Designing a minibinder against a bacterial starvation-inducible DNA-binding protein

The starting design is a 73-residue minibinder aimed at bacterial starvation-inducible DNA-binding protein. Every structure and change in binding described here comes from computation, with no measurement to confirm it.

Target sequence: MEARIGLELKGREQVSEVFNQYLANLHVLYTKLHNYHWNVEGKNFFQLHSKLEELYDHTAEEIDEVAERILMLGFRPAATMKEYLELATLKEAESKSIKGDEIVESLLEDFSTLIIDLRKGIKLAEENDDQVSIDLMVGTLANLEKTSWMLRAYLS

Starting design: MSNEEVREAIRALLRRLLEPGLTHEERYNIRRAIRRLIRYSDLSPEEKYEFRQAYAETLDEVQERLKAAKANQ

In silico complex, binder last:
């Protein structure tokens, strides 16, 4: 091991694969949040329109951080729409008007998928002693769980 | 913030990221602050690149310190 980063090549590859799949889902989510931001109609329009923008701005920051972590681990982040659609498990939304409750229900489902994936990724990073990747995923997970709680409150 | 204040803030946050006893949430917030300062500043592209390299090097050191702290539990 010649690593100033202190991580085995096999472990770095495995963690990078998890991050690449997660990165693909973030790109689908990013597009989806823009779609919802442009197409939301109905009650609470002003609050939702603003919140959706806040969410996709945050998603862009997460995209950049995840992609850079893959590079730091010594691998290439997926960087084409084709790769994102092939790797992602989140589903795109149709380009049409949509009501706030439907948006929030869709996002809660997507966030649940991301939260479950992050828990699996954390376990893999622990097995590979990749503390910085654990730290990244735990922080992201906490933010998603907090946001999910707020979105559920919106629906109550 | 002036560019000099931005440089000082980034350096201080990089140092703070290496402190023992930080929680995951504290490191998450520090990382986010560093990345935002680099991204939204008026620093030259060359300086932004240098700070991104310093950030990557700091994360490598964080990896080593967290690994060492876990081994001492």
């Amino acid at each position: 091991m010649e690593a100033r980063i202190g991580l085995e090549l096999k472990g770095r590859e495995q963690v990078s694969e998890v991050f690449n799949q997660y990165l693909a889902n973030l790109h689908v989510l990013y597009t989806k949040l823009h779609n919802y931001h442009w197409n939301v109609e109905g009650k609470n329009f002003f609050q939702l329109h603003s919140k959706l923008e806040e969410l996709y701005d945050h998603t862009a920051e997460e995209i950049d951080e995840v992609a850079e972590r893959i590079l730091m681990l010594g691998f290439r982040p997926a960087a084409t729409m084709k790769e994102y659609l092939e790797l992602a498990t989140l589903k795109e939304a149709e380009s049409k008007s949509i009501k706030g409750d439907e948006i929030v229900e869709s996002l809660l489902e997507d966030f649940s998928t991301l939260i479950i994936d992050l828990r699996k990724g954390i376990k893999l990073a622990e097995e590979n002693d990749d503390q910085v990747s654990i730290d990244l995923m735990v922080g992201t997970l906490a933010n998603l769980e907090k946001t999910s709680w707020m979105l559920r409150a919106y629906l109550s | 913030m002036s560019n000099e204040e931005v440089r000082e803030a980034i350096r201080a946050l990089l140092r703070r990221l290496l402190e023992p006893g930080l929680t995951h949430e504290e490191r998450y917030n520090i990382r986010r602050a560093i990345r935002r300062l680099i991204r939204y500043s008026d620093l030259s592209p060359e300086e932004k690149y240098e700070f991104r390299q310093a950030y990557a090097e700091t994360l490598d050191e964080v990896q080593e310190r967290l690994k060492a702290a876990k081994a001492n539990q």

The binder meets the target with its second and third helices. Helix 2 carries His24, Tyr28 and a row of arginines toward the target's acidic Glu61, Asp64, Glu65, Glu68 and Asp135. Helix 3 rests on the target's Met72 and Val132 and reaches its loops near Ile5 and Asp129. Each variant is made from, and compared with, the template, meaning the best design so far.

Problem: Gain, loss or no change from R27Q+E64A?

Solution: A large predicted loss. Binder Arg27, in helix 2, forms a salt bridge with the target's Asp135, while binder Glu64 only grazes the target. The variant cannot be placed reliably. Neutral glutamine cannot supply that charge pairing, a plausible cause, although the edits are not tested separately.

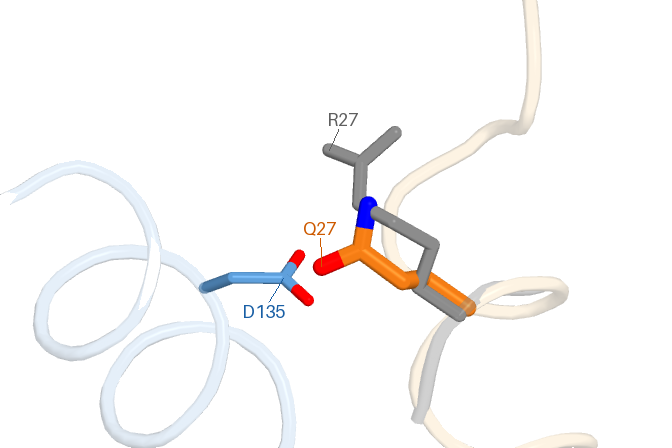
R27Q beside target Asp135, with the variant overlaid on the earlier pose, the old side chain gray, the new one orange and target residues blue. Only one of the repeated predictions is pictured each time, with dashes for its possible hydrogen bonds; the description keeps to bonds found in a majority of the models.

Problem: Should I expect H24N+L66Y to boost binding?

Solution: No, expect little change. Binder Asn24 keeps histidine's contact with the target's Val138 but drops its hydrogen bond to Asp135. In helix 3, Tyr66 touches the target's Gln131 as leucine does and adds Asp129. These changes may offset each other, and the template stays.

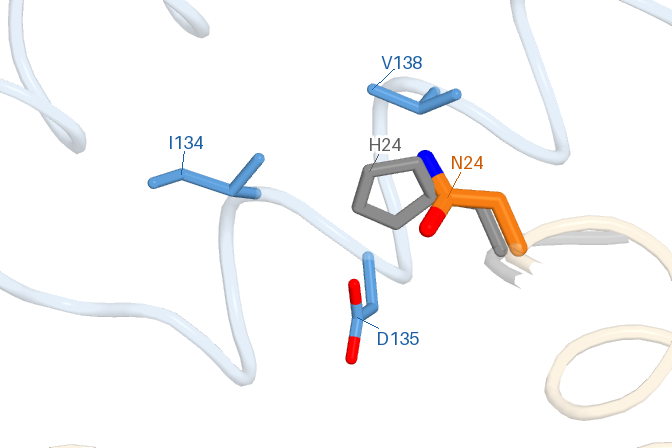
H24N with target Ile134, Asp135 and Val138.

Problem: What is the expected binding outcome of R36Y+Q63Y?

Solution: Probably much diminished binding. In the template, Arg36 pairs with the target's Glu61, and Gln63 hydrogen-bonds to the target backbone at Asp129, Gln131 and Val132. With tyrosines replacing both the charge and the amide, no dependable pose emerges. Either edit could be responsible.

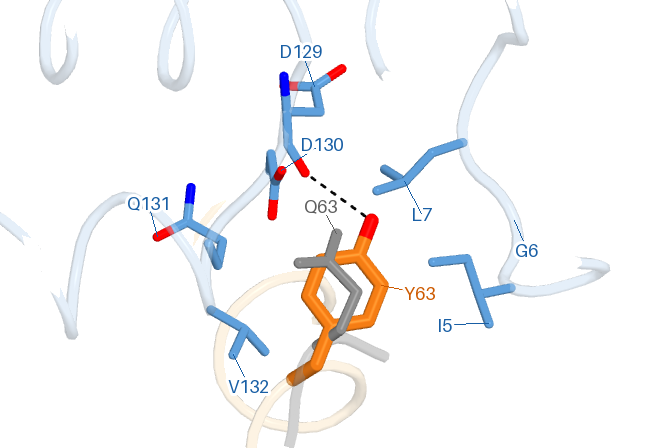
Q63Y with target Ile5 to Leu7 and Asp129 to Val132.

Problem: Does R27N+Y40R compromise recognition of the target?

Solution: Yes, predicted recognition is badly compromised, and the binder's placement becomes uncertain. Binder Tyr40 only brushes the target's Glu61, so suspicion falls on position 27, where asparagine lacks the length and charge that arginine offers the target's Asp135.

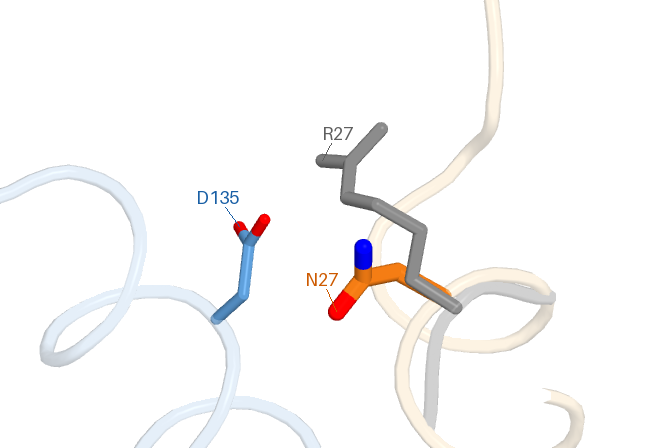
R27N with target Asp135.

Problem: Gain, loss or no change from R36E+R39K?

Solution: A predicted loss. Binder Glu36 gives up arginine's salt bridge to the target's Glu61, and binder Arg32 loses its own bridge there. Position 39, marginal as arginine, makes no lasting contact as lysine. Placing an acid opposite an acid is the likely problem.

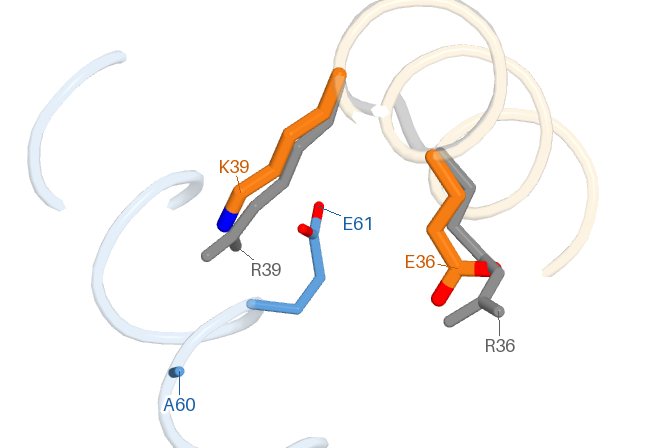
R36E+R39K with target Ala60 and Glu61.

Problem: Should I expect R32H+A56I to boost binding?

Solution: No, expect a decline. Binder His32 trades arginine's salt bridge with the target's Glu61 for hydrogen bonds to Glu61 and Glu65. Binder Ile56 settles against the target's Met72, but binder Leu59 and Asp60 lose touch with target Val132 and Ile5. Lost charge or added bulk could explain the result.

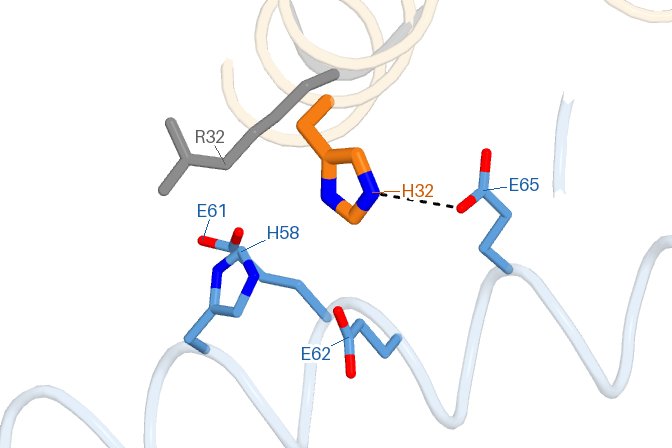
R32H with target His58, Glu61, Glu62 and Glu65.

Problem: What is the expected binding outcome of A56V?

Solution: Probably unchanged binding. Valine in helix 3 rests on the target's Met72, which alanine scarcely reaches, but binder Leu59 again leaves the target's Val132. One hydrophobic contact seems to replace another, so the starting design remains the template.

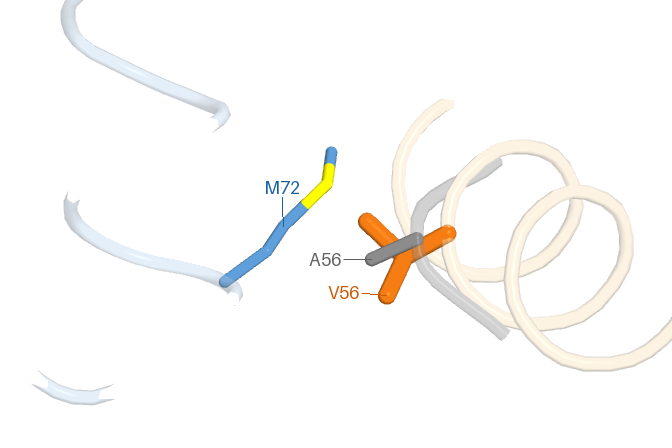
A56V with target Met72.

Problem: Does E25I+R31Y compromise recognition of the target?

Solution: No, predicted recognition improves. Binder Ile25 reaches the target's Val138, where glutamate makes no stable contact. Binder Tyr31 gives up arginine's salt bridges to target Glu65 and Asp135, but lies against Val132 and Leu136 and hydrogen-bonds to Asp135. Covering these nonpolar side chains probably helps, though the credit cannot be divided. This variant becomes the template.

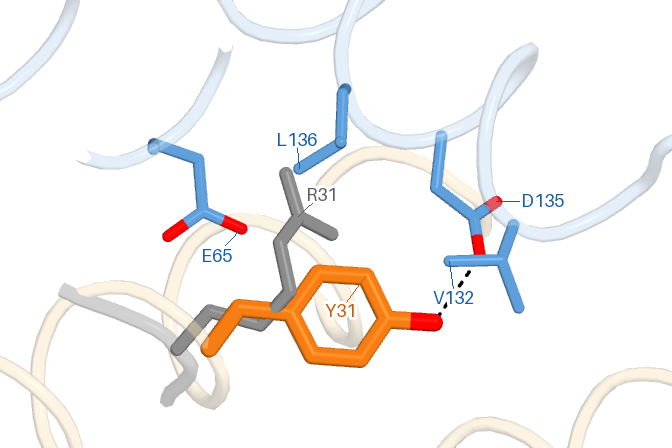
R31Y with target Glu65, Val132, Asp135 and Leu136.

Problem: Gain, loss or no change from K67W?

Solution: No appreciable change is predicted. Binder Lys67 hydrogen-bonds to the backbone of the target's Gly6. Tryptophan instead spreads over target Gly6, Leu7 and Asp129 and bonds to the Asp129 backbone. Binder Val62 and Gln63 shed some packing, perhaps cancelling any benefit, and the edit is not kept.

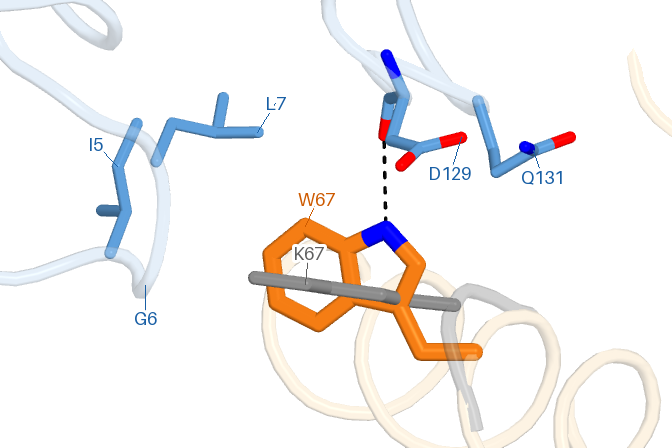
K67W with target Ile5, Gly6, Leu7, Asp129 and Gln131.

Problem: Should I expect Y31F to boost binding?

Solution: No, expect a decline. Phenylalanine preserves the ring's packing against the target's Val132, Asp135 and Leu136 but cannot hydrogen-bond to Asp135. Only a hydroxyl is removed, which makes this good evidence that the bond contributes.

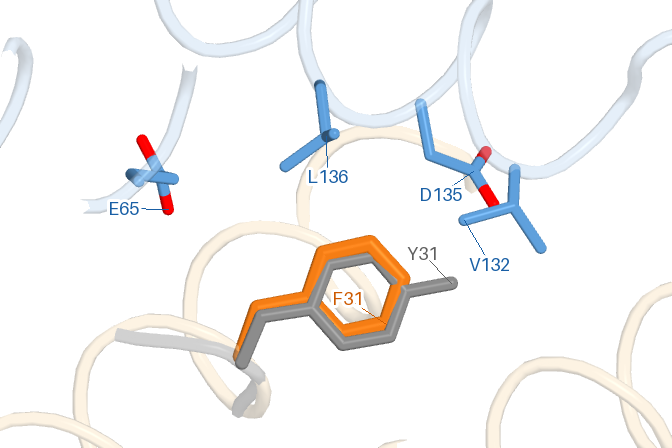
Y31F with target Glu65, Val132, Asp135 and Leu136.

Problem: What is the expected binding outcome of R39S+Q63F?

Solution: Probably far weaker binding, with no trustworthy pose. Binder Arg39 hardly meets the target's Asp64, so position 63 is the likelier cause. A phenyl ring cannot reproduce glutamine's hydrogen bonds to the target backbone around Gln131.

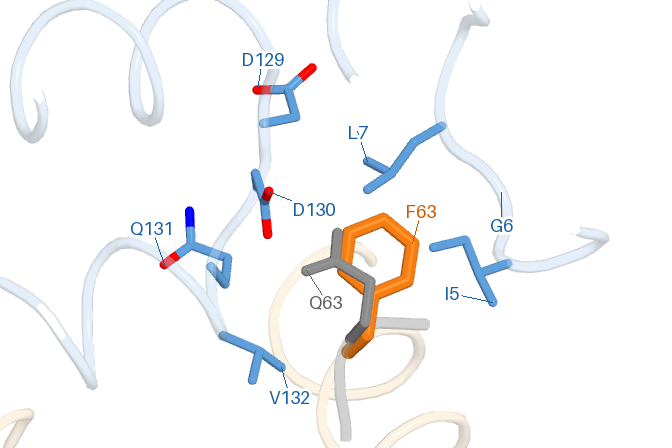
Q63F with target Ile5 to Leu7 and Asp129 to Val132.

Problem: Does H24K+Q63H compromise recognition of the target?

Solution: Yes, severely, according to the prediction. Binder Lys24 still touches the target's Ile134 and Val138 but lacks histidine's hydrogen bond to Asp135. Binder His63 retains only the contact with target Leu7 and loses all of glutamine's backbone bonds. Even a polar ring seems a poor substitute for that amide, though Lys24 may share the blame.

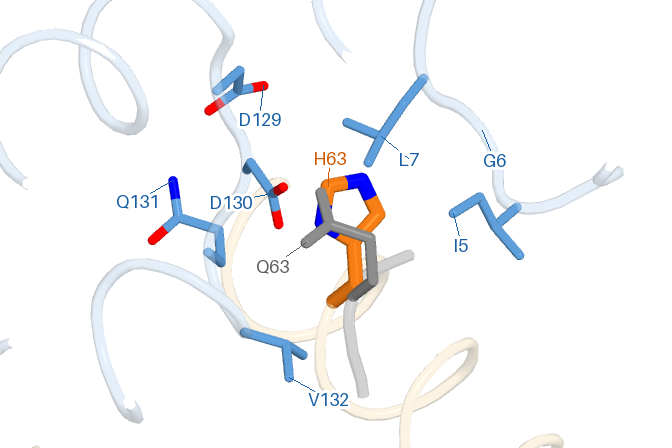
Q63H with target Ile5 to Leu7 and Asp129 to Val132.

Problem: Gain, loss or no change from R27H+Y40I?

Solution: A large predicted loss, and the pose is again unresolved. Histidine is short and mostly neutral, so it is unlikely to match binder Arg27's salt bridge to the target's Asp135. Isoleucine replaces the peripheral Tyr40, whose part cannot be separated out.

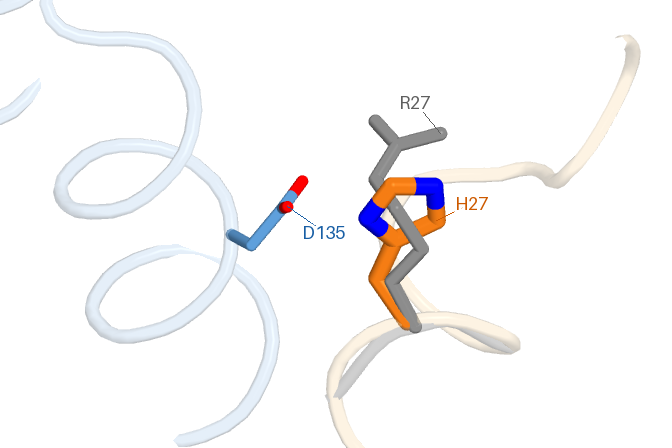
R27H beside target Asp135, with the variant overlaid on the earlier pose.

Problem: Should I expect H24R to boost binding?

Solution: Yes, a boost is likely. Arginine turns histidine's hydrogen bond with the target's Asp135 into a salt bridge, and also bonds to the side chain and backbone of target Gln131. Lysine makes none of these bonds in its variant, suggesting that arginine's broad, hydrogen-bonding tip matters as well as its charge. This variant becomes the template.

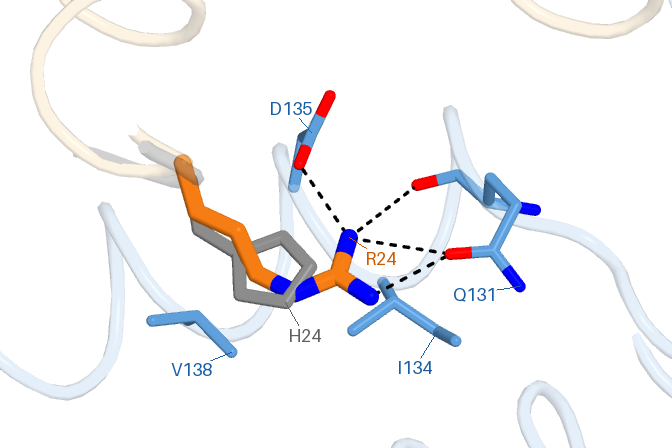
H24R with target Gln131, Ile134, Asp135 and Val138.

Problem: What is the expected binding outcome of Y31W+D60E?

Solution: Probably much diminished binding. Binder Trp31 covers the same target residues as tyrosine but loses the hydrogen bond to Asp135. Binder Glu60 touches the target's Ile5 just as aspartate does. The missing bond echoes Y31F, but the contacts do not account for the steeper drop.

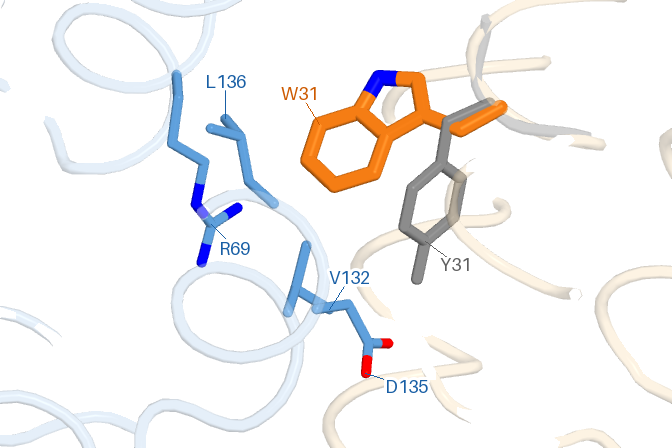
Y31W with target Arg69, Val132, Asp135 and Leu136.

Problem: Does Y49A+K67S compromise recognition of the target?

Solution: No, recognition is predicted to improve. Binder Ser67 hydrogen-bonds to the target's Asp129, replacing lysine's packing there and its bond to the Gly6 backbone. Binder position 49 has no sustained target contact as either tyrosine or alanine. A small polar group may suit the loop, but the contacts do not clearly explain the gain. Both edits are kept.

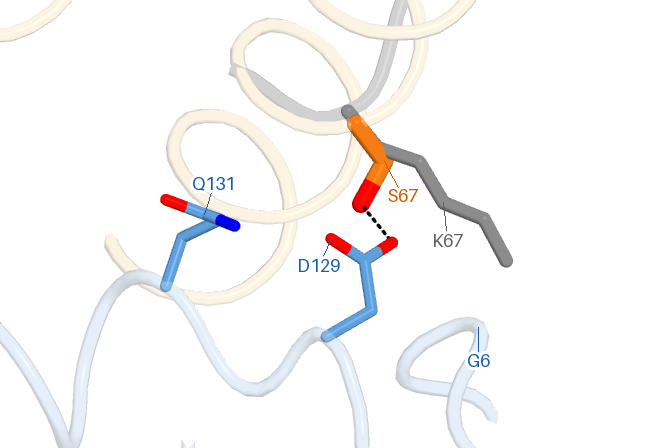
K67S with target Gly6, Asp129 and Gln131.

The best design carries H24R+E25I+R31Y+Y49A+K67S. It has a confidently modelled interface and is predicted to bind far better than the starting design.

Final design: MSNEEVREAIRALLRRLLEPGLTRIERYNIYRAIRRLIRYSDLSPEEKAEFRQAYAETLDEVQERLSAAKANQ

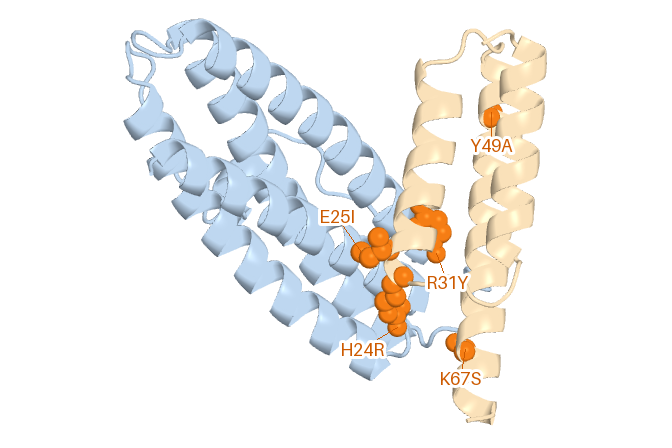
The final complex, with the target pale blue, the binder pale orange and side chains that differ from the start as orange spheres.

The predictions favor surrounding the target's Asp135 with arginines at binder positions 24 and 27 and a tyrosine at 31, whose ring also covers target Val132 and Leu136. They favor keeping binder Arg32, Arg35 and Arg36 opposite the target's acidic Glu61, Asp64 and Glu68, and binder Gln63 against the backbone from Asp129 to Val132. Binder Ile25, Tyr28, Tyr55 and Leu59 supply nonpolar contact, and serine at 67 appears to suit the target's Asp129.

The predictions disfavor shorter, neutral residues at binder position 27, rings at 63, an acid at 36 and aromatics without a hydroxyl at 31, though only the Y31F result comes from a single edit. Extra bulk at 56 or 67 brings new contacts but no predicted gain.